The binder covers a helical surface of a rubrerythrin diiron-binding domain-containing protein from Nitrospirota, where charged and polar side chains surround an exposed leucine. The binder is an antibody Fv. All structures and outcomes described here are computational predictions, and none has been measured.

Target sequence: MTDNKSNEIISLVEVLKDAINKEHVSCDYYNRAATGTVKPAVKKMFLKLAEMERGHALELAKQLSDLEAQTFIDKAITANF

Starting design: VH: QVQLVESGPEMRKPGESLKISCKTSGYGFNDYWLAWVRQLPGKGLQWMGIINPKDGDARYHPSVQGHVTMSTDSSLTTAYLQWSSLKASDTGIYYCARIIEGVDPINIFASWGQGTLVTVSS VL: DIQLTQSPDSLAVSLGERATINCKSSQSLYDDDDEEDNLAWYQHKSGQPPKLLFFWVDFQLSGVSDRFSGSGSGTDFTLTIDNLQAEDVALYYCQHYTRNGANFGQGTKLEIK

Structure prediction before any mutation:
């Protein structure tokens, strides 16, 4: 039973890590687009999109940190039994 | 993710040399300019200069021109700030910082090192 | 050559109230190529590196609370913090930037009254 819960949490941790990486890739795409753009309004639009993706990565990182902290607590409780 | 990790605190006497470092990770080191910003005791933030790791092109604030040297080592993804002869007035906290992404080499800094305390006293 | 003067040097504001920090430049900061004023704001808490809040006056970074806002143009700029929280205690700096350099204001110390 504890092995199944640990395996499910490990899988979710890997999904969150992958999602964070995808947000960083999107952020990098928009930053490169902004660098290659000469029109100020369009450059600003790409920078706003990049910042939105960075914000998504920050939120996912917070969720990952919370999940990892929960896993640590669960392992500590189990080890005492 | 972008990280800048600076070398530890330094204690020196006036006239001694010093080289502090800023180790980077999480991005293409040669793709972004790096700056040094300091805070002297009782004073605010002061931009010291900026360097392009790609070609070593460097711009210095007039107040530190000729007194400090910025350099980089792309193989170590590390930037350096060095003095050949420290002054007591160099006492302060020294930050490395990378420019924000997506904008030309404009001195806007979203990623910072943790700071290096440099103390110069007799 | 451009000088930034912040006011006040020090400011005490009650929790939940509004803090206002002004930055005045000796010359216009407007950049024709970017069609923006090249002015940024940083927060600097003791024991931490500076944190970028805004550039181009009001372009907000992710992770910066919506209680913060930047405004102004030309030579007169303002950072506003609504509903002040204890975590906002810090030094605040305005900054003018170009590809060749940057200048910071002298800083404003914000405290809880």
């Amino acid at each position: 039973m504890t092995d199944n819960k640990s395996n499910e949490i490990i899988s979710l941790v890997e999904v969150l890590k992958d999602a964070i990486n995808k947000e960083h890739v999107s952020c990098d795409y928009y930053n490169r687009a902004a660098t290659g753009t000469v029109k100020p309004a369009v450059k600003k639009m790409f920078l706003k999109l990049a910042e939105m993706e960075r914000g998504h990565a920050l939120e996912l990182a917070k969720q990952l940190s919370d999940l990892e902290a929960q896993t640590f607590i669960d392992k500590a409780i189990t080890a005492n039994f | 993710q972008v990280q800048l990790v600076e070398s530890g605190p330094e204690m020196r006497k006036p006239g001694e040399s010093l080289k502090i470092s800023c180790k980077t990770s999480g991005y293409g080191f040669n793709d972004y300019w790096l700056a040094w910003v300091r805070q002297l005791p009782g004073k605010g933030l002061q931009w010291m200069g900026i360097i392009n790791p790609k070609d070593g092109d460097a711009r210095y604030h007039p107040s530190v021109q000729g007194h400090v040297t910025m350099s980089t080592d792309s193989s170590l993804t590390t930037a350096y700030l060095q003095w050949s002869s420290l002054k007591a007035s160099d006492t302060g906290i020294y930050y490395c910082a990378r420019i924000i992404e997506g904008v030309d080499p404009i001195n806007i800094f979203a990623s910072w090192g943790q700071g290096t305390l440099v103390t110069v006293s007799s | 050559d451009i000088q930034l003067t912040q006011s006040p040097d020090s400011l005490a504001v009650s929790l939940g109230e509004r803090a206002t920090i002004n930055c005045k430049s000796s010359q216009s900061l407007y950049d024709d190529d970017d069609e923006e004023d090249n002015l940024a704001w940083y927060q600097h808490k003791s024991g931490q590196p500076p944190k970028l809040l805004f550039f181009w006056v009001d372009f907000q970074l992710s992770g910066v609370s919506d209680r913060f806002s930047g405004s102004g143009s030309g030579t007169d700029f303002t950072l506003t913090i609504d509903n002040l929280q204890a975590e906002d205690v810090a030094l605040y700096y305005c900054q003018h930037y170009t590809r060749n350099g940057a200048n910071f204001g002298q800083g404003t110390k914000l405290e809880i009254k």

Heavy- and light-chain residues of the binder carry the prefixes H: and L:, and unprefixed residues belong to the target. Numbering runs sequentially along each chain and follows no antibody scheme. At the outset, CDR-H3 meets Asn31 and Leu47, CDR-L1 meets Pro40 and Lys44, and CDR-L2 lies along the stretch from Lys44 to Arg54. Each step modifies the current lead, initially the starting design, and is compared with it.

Step 1 makes L:S62H in CDR-L2, where the serine hydrogen-bonds to Glu51 through both side chain and backbone, and to Arg54 through its backbone. The substitution is predicted to weaken binding. Histidine keeps the backbone bond to Glu51 and touches Gly55, but loses the other hydrogen bonds. Its ring may be too large to sit as the serine does.

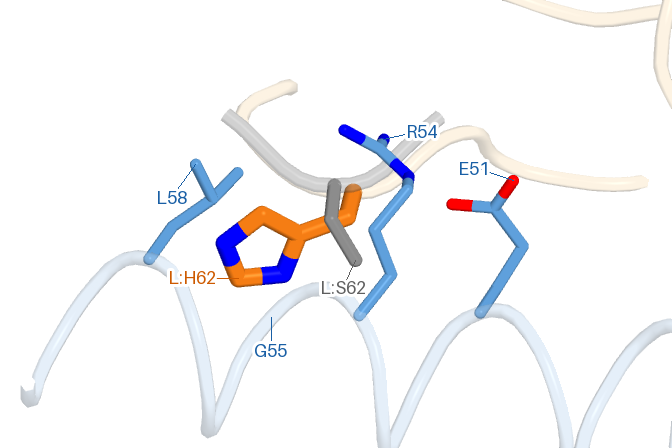
L:S62H beside Glu51, Arg54, Gly55 and Leu58, with the old side chain in gray, the new one in orange and target residues in blue. Dashes in these pictures mark polar contacts in a single prediction; a bond that most other predictions lack is treated as absent in the text.

Step 2 combines H:E101D in CDR-H3 with L:E35D in CDR-L1. H:Glu101 hydrogen-bonds to Asn31 and rests against it, while L:Glu35 lies against Pro40. Computed binding goes down sharply, and the variant cannot be placed reliably on the target. Both substitutions keep the charge but shorten the side chain, so reach may matter at one or both sites.

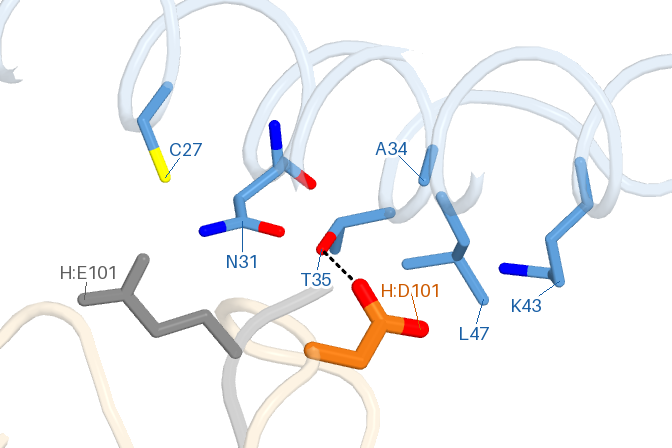
H:E101D with Asn31, Ala34, Thr35, Lys43 and Leu47.

Step 3 introduces H:G102N at a CDR-H3 glycine that only grazes Asn31, Ala34, Thr35, Lys43 and Leu47. The variant is predicted to bind more weakly, although asparagine adds hydrogen bonds to Thr35 and the Asn31 backbone. The loop may depend on the flexibility or small size of glycine.

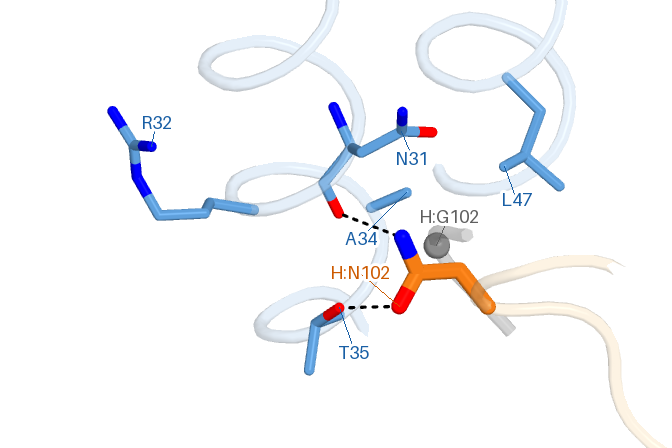
H:G102N with Asn31, Arg32, Ala34, Thr35 and Leu47.

In step 4, L:F59N replaces a CDR-L2 ring that lies across Lys44, Leu47, Lys48 and Glu51. This is predicted to weaken binding greatly, and no dependable bound arrangement emerges. Leu47 and the aliphatic stems of its charged neighbors probably form a nonpolar patch that a small amide cannot cover.

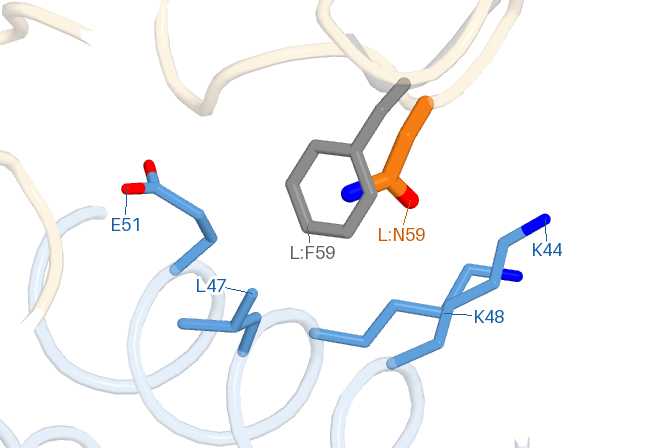
L:F59N with Lys44, Leu47, Lys48 and Glu51.

Step 5 tests L:S62N at the serine that hydrogen-bonds to Glu51 and Arg54. Computed binding goes down. Asparagine preserves those bonds and also touches Gly55, so the contacts do not explain the loss. Taken with the histidine result, it suggests a preference for a small side chain.

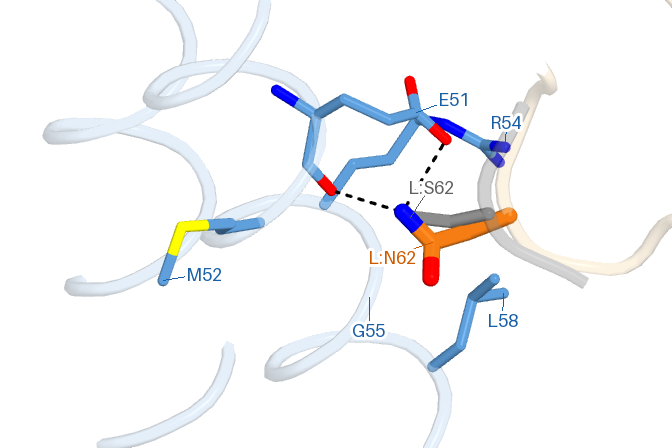
L:S62N with Glu51, Met52, Arg54, Gly55 and Leu58.

Step 6 makes L:E36I in CDR-L1, where the glutamate forms a salt bridge with Lys44. The variant is predicted to bind more weakly, and its position on the target is uncertain. Isoleucine cannot pair with the lysine's charge, which is the likely cost.

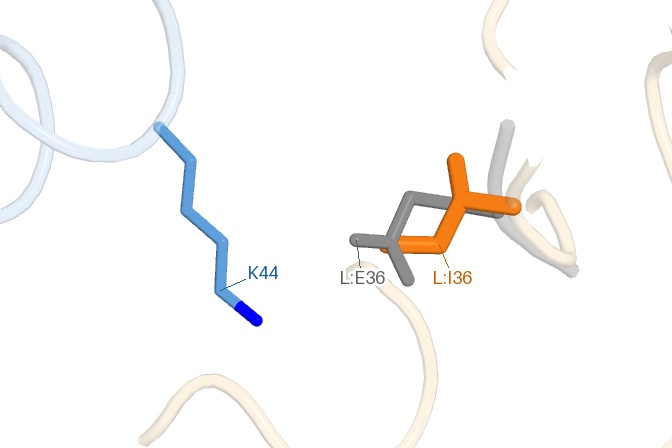
L:E36I with Lys44.

Step 7 introduces H:A110R at a CDR-H3 alanine with no stable target contact. The substitution is predicted to strengthen binding, and the variant becomes the current lead. Arginine forms a salt bridge with Glu51 and lies against Arg54 despite their like charges. H:Glu101 also pairs with Arg54, while L:Ser62 loses its hydrogen bonds to Arg54 and the Glu51 backbone. The new charge pairs plausibly outweigh these losses and the repulsion.

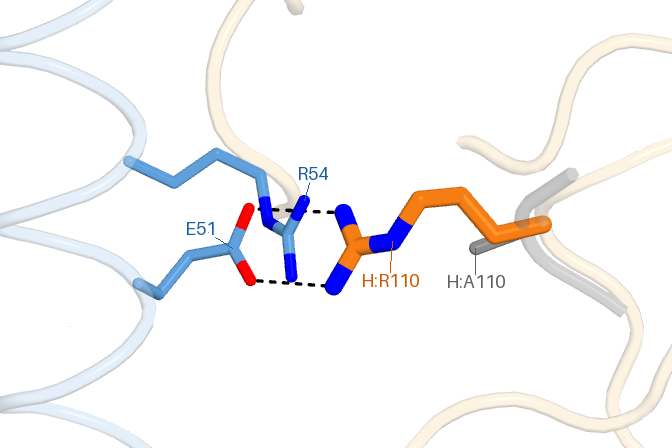
H:A110R with Glu51 and Arg54.

Step 8 pairs H:R110I with L:L61V. The arginine contacts Glu51 and Arg54, and the CDR-L2 leucine only brushes Glu51. Computed binding falls steeply. Isoleucine still touches Arg54 but cannot form the salt bridge with Glu51, and the pairing of H:Glu101 with Arg54 also disappears. Valine makes only marginal contact. The lost charge pairs are a likely cause, though the two substitutions cannot be separated.

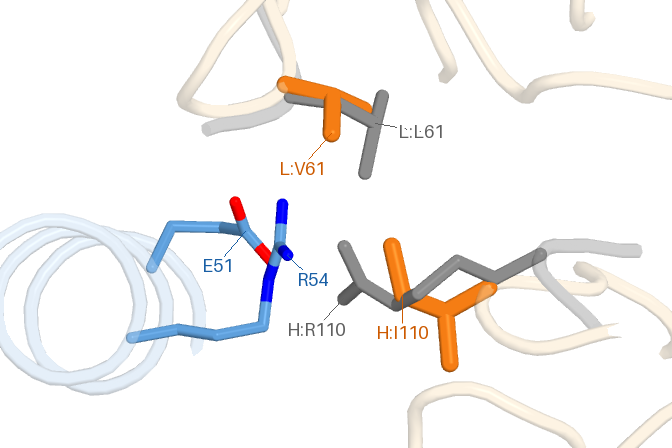
H:R110I and L:L61V with Glu51 and Arg54.

In step 9, H:G102S alters the glycine that skims the surface around Asn31 and Thr35. This is predicted to weaken binding. Serine touches Arg32 and bonds to Thr35 through its backbone, and the binder shifts. H:Asp31 gains a salt bridge with Arg32, but H:Glu101 loses its pairing with Arg54 and H:Val103 leaves Leu47. Even a small side chain here appears to disturb the loop.

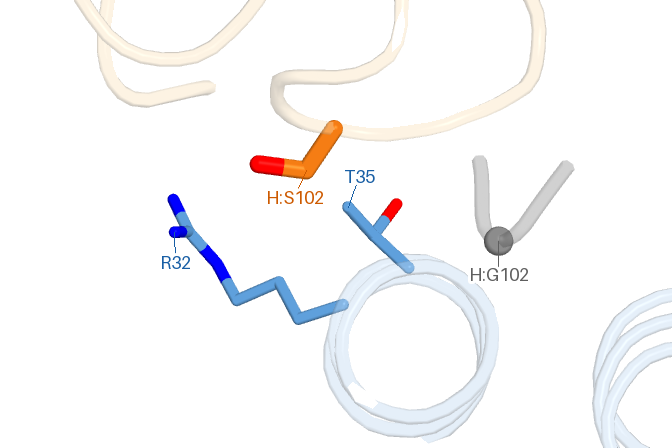
H:G102S with Arg32 and Thr35, the old binder overlaid on the new pose.

Step 10 combines H:V103L in CDR-H3 with L:Y97F in CDR-L3. The valine rests on Leu47, and the tyrosine has no lasting target contact. The variant is predicted to bind more tightly and becomes the current lead, carrying both substitutions forward with H:A110R. H:Leu103 bonds to Thr35 through its backbone instead of resting on Leu47, while L:Phe97 stays off the target. H:Tyr32 gains a hydrogen bond to the Asp28 backbone, H:Asp31 meets Arg32, and H:Glu101 trades Asn31 and Arg54 for Thr35 and Lys43. The heavy chain may be better seated, but neither substitution can be credited alone.

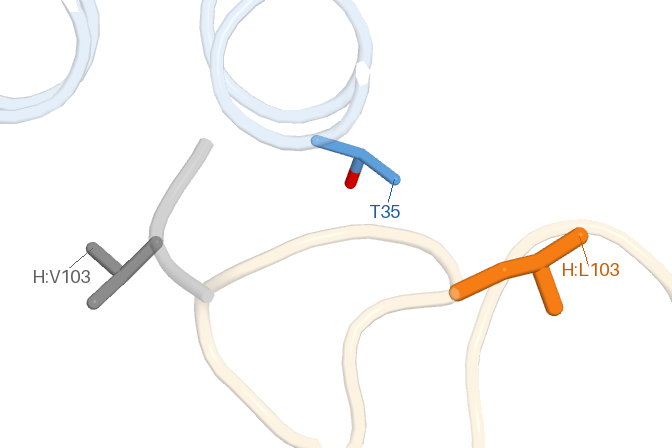
H:V103L with Thr35, the old binder overlaid on the new pose.

Step 11 makes H:I100Q and L:L61I. The CDR-H3 isoleucine bonds to Asn31 through its backbone, and the leucine now lies against Glu51. Computed binding is about the same, and the current lead is retained. Both new residues make only glancing contact, and H:Tyr32 loses its hydrogen bonds to Asp28. Renewed contacts of H:Glu101 with Arg54 and H:Leu103 with Leu47 may compensate.

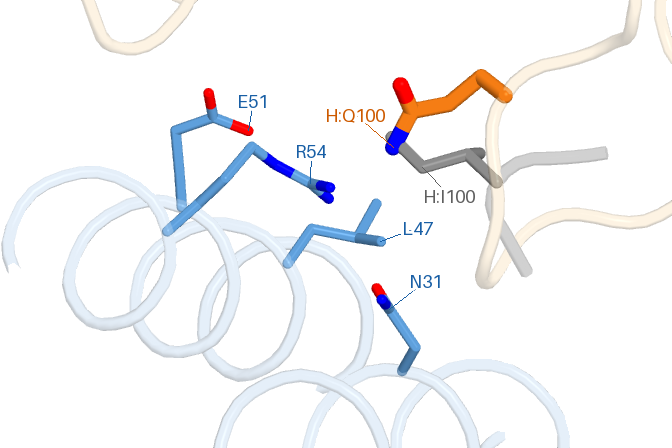
H:I100Q with Asn31, Leu47, Glu51 and Arg54.

Step 12 joins H:A58T, at a CDR-H2 position without steady target contact, to H:R110K, at the arginine that pairs with Glu51. Together they are predicted to weaken binding. Lysine keeps the salt bridge and the contact with Arg54, threonine stays clear of the target, and H:Tyr32 loses its bond to the Asp28 backbone. Arginine's flat guanidinium group may suit this site better, but an indirect effect of the threonine is also possible.

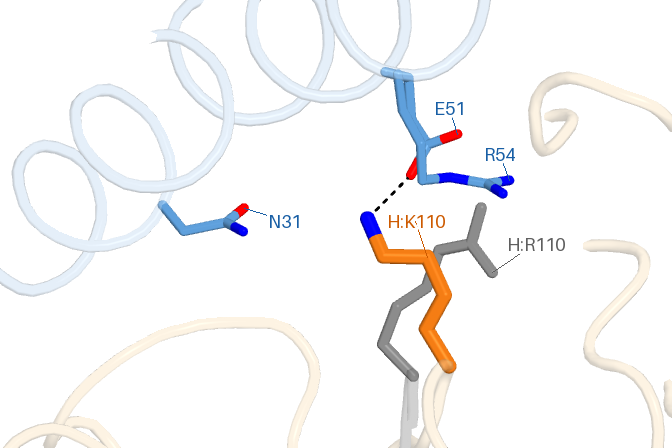
H:R110K with Asn31, Glu51 and Arg54.

Step 13 introduces H:Y27F in CDR-H1 and L:D34L in CDR-L1, at residues that just reach Asp28 and Pro40, respectively. Computed binding goes down. Phenylalanine remains peripheral, leucine lies against Lys43, and H:Tyr32 loses part of its hold on Asp28. Either that loosening or the removal of an acid near Lys43 could be responsible.

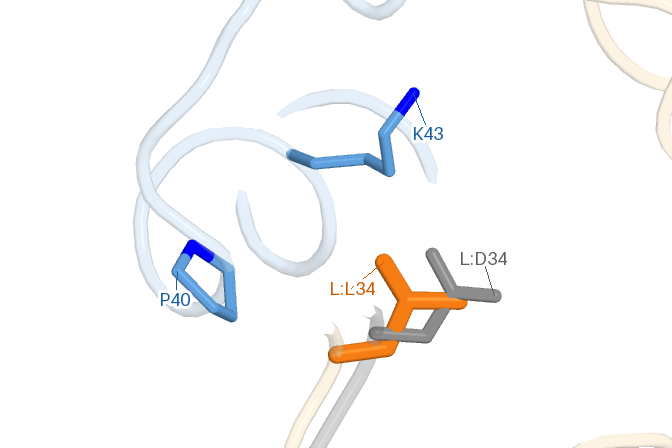
L:D34L with Pro40 and Lys43.

Step 14 makes L:D34E alone, at the same aspartate bordering Pro40. Predicted binding is essentially unchanged, and the aspartate stays. The longer glutamate forms a salt bridge with Lys43. That lysine already pairs with H:Glu101 and H:Asp104, so another acidic partner may add little.

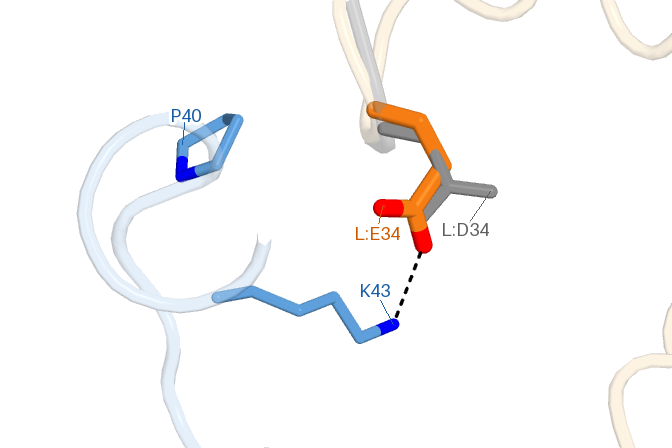
L:D34E with Pro40 and Lys43.

In step 15, L:F59Q replaces the ring spanning Lys44, Leu47, Lys48 and Glu51. The variant is predicted to bind much more weakly. Glutamine retains contact only with Lys44. As with asparagine, a polar amide seems a poor replacement for a broad nonpolar face.

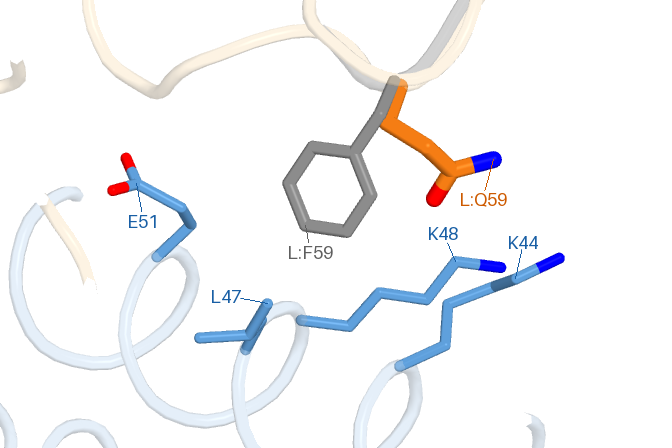
L:F59Q with Lys44, Leu47, Lys48 and Glu51.

Step 16 combines H:Y32Q with H:R110F. The CDR-H1 tyrosine hydrogen-bonds to Asp28 and lies against Asp28, Asn31 and Arg32, while the arginine bridges to Glu51. Computed binding drops markedly. Glutamine makes no stable contact, and phenylalanine touches Arg54 with no charge to offer Glu51. H:Glu101 also loses its bond to Thr35. Two anchors appear to be removed together, so their separate costs are unknown.

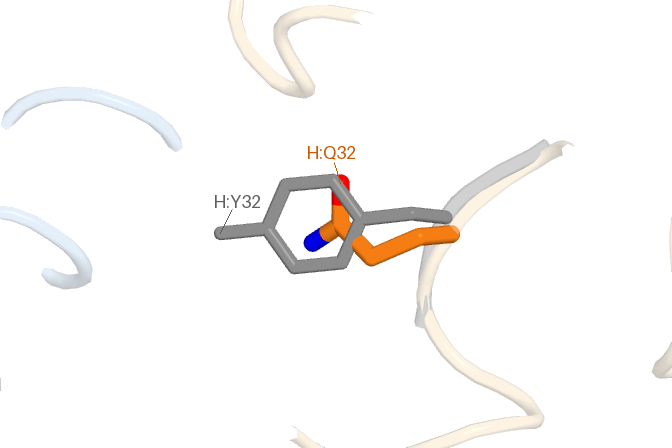
H:Y32Q, with the old binder overlaid on the new pose and no target residue near enough to draw.

Step 17 pairs H:E101W with L:S62Y. The glutamate forms a salt bridge with Lys43 and bonds to the Thr35 backbone, and the serine hydrogen-bonds to Glu51. The pair is predicted to weaken binding severely. Tryptophan spreads over Asn31, Ala34, Thr35, Lys43 and Leu47 but loses both polar interactions. Tyrosine reaches Gly55 and Leu58 yet bonds to Glu51 only through its backbone, and L:Phe59 slips off Glu51. The added bulk probably fails to repay the lost polar contacts at one or both sites.

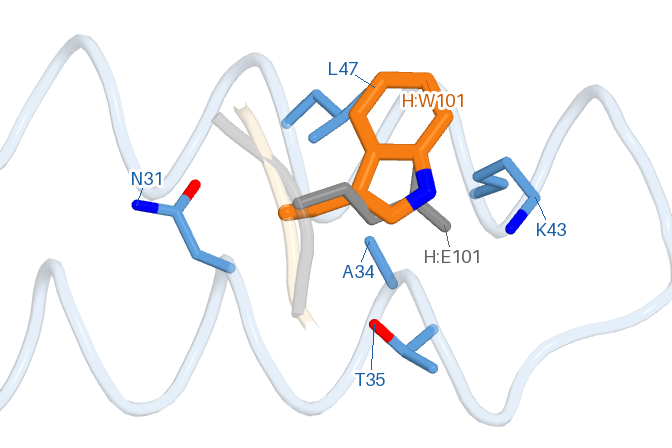
H:E101W with Asn31, Ala34, Thr35, Lys43 and Leu47.

Step 18 makes H:I99K at a CDR-H3 residue with no persistent target contact. Computed binding holds about level, and the substitution is not kept. Lysine also stays off the target. As in step 11, H:Tyr32 loses its bonds to Asp28 while H:Glu101 regains Arg54 and H:Leu103 meets Leu47, suggesting two comparable ways of seating the heavy chain.

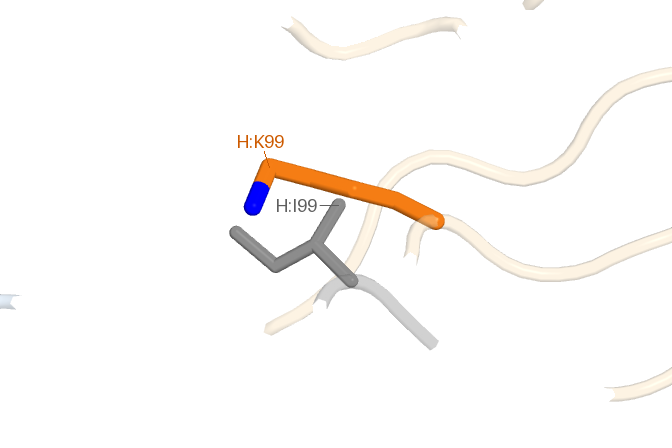
H:I99K, with no target residue close enough to be shown.

The best design overall comes from step 10 and carries H:A110R, H:V103L and L:Y97F. It is predicted to bind much more tightly than the starting design, with moderate confidence in the modelled interface.

Final design: VH: QVQLVESGPEMRKPGESLKISCKTSGYGFNDYWLAWVRQLPGKGLQWMGIINPKDGDARYHPSVQGHVTMSTDSSLTTAYLQWSSLKASDTGIYYCARIIEGLDPINIFRSWGQGTLVTVSS VL: DIQLTQSPDSLAVSLGERATINCKSSQSLYDDDDEEDNLAWYQHKSGQPPKLLFFWVDFQLSGVSDRFSGSGSGTDFTLTIDNLQAEDVALYYCQHFTRNGANFGQGTKLEIK

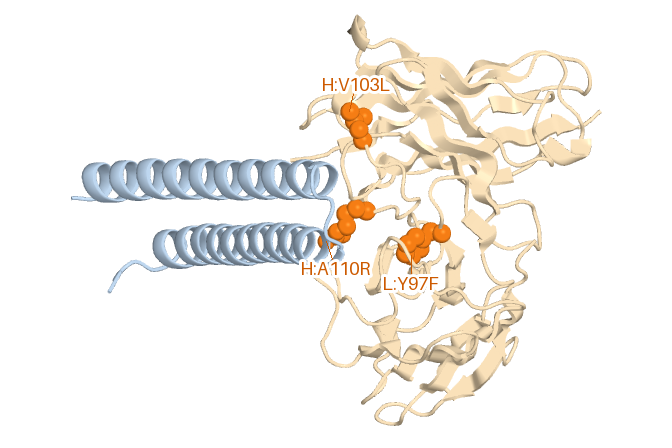
The whole final complex, with the target in pale blue, the binder in pale orange and side chains that differ from the start as orange spheres.

Against this target, the predictions favor a nonpolar center bordered by complementary charges. The clearest evidence is for phenylalanine at L:59, which covers the Leu47 patch alongside L:Phe55 and L:Trp56. They also favor arginine at H:110 to pair with Glu51, glutamate at L:36 to pair with Lys44, a small hydrogen-bonding serine at L:62, and glycine at H:102, where the CDR-H3 backbone meets Thr35. Support for H:Glu101 near Lys43, H:Tyr32 at Asp28, and H:Leu103 with L:Phe97 is less direct, because it comes from paired substitutions.

The predictions argue against polar amides at L:59, larger residues at L:62, side chains at H:102, and nonpolar replacements for the residues that pair with Lys44 and Glu51. Extra contacts alone are a poor guide, since new hydrogen bonds at H:102 and a further salt bridge to Lys43 bring no computed gain.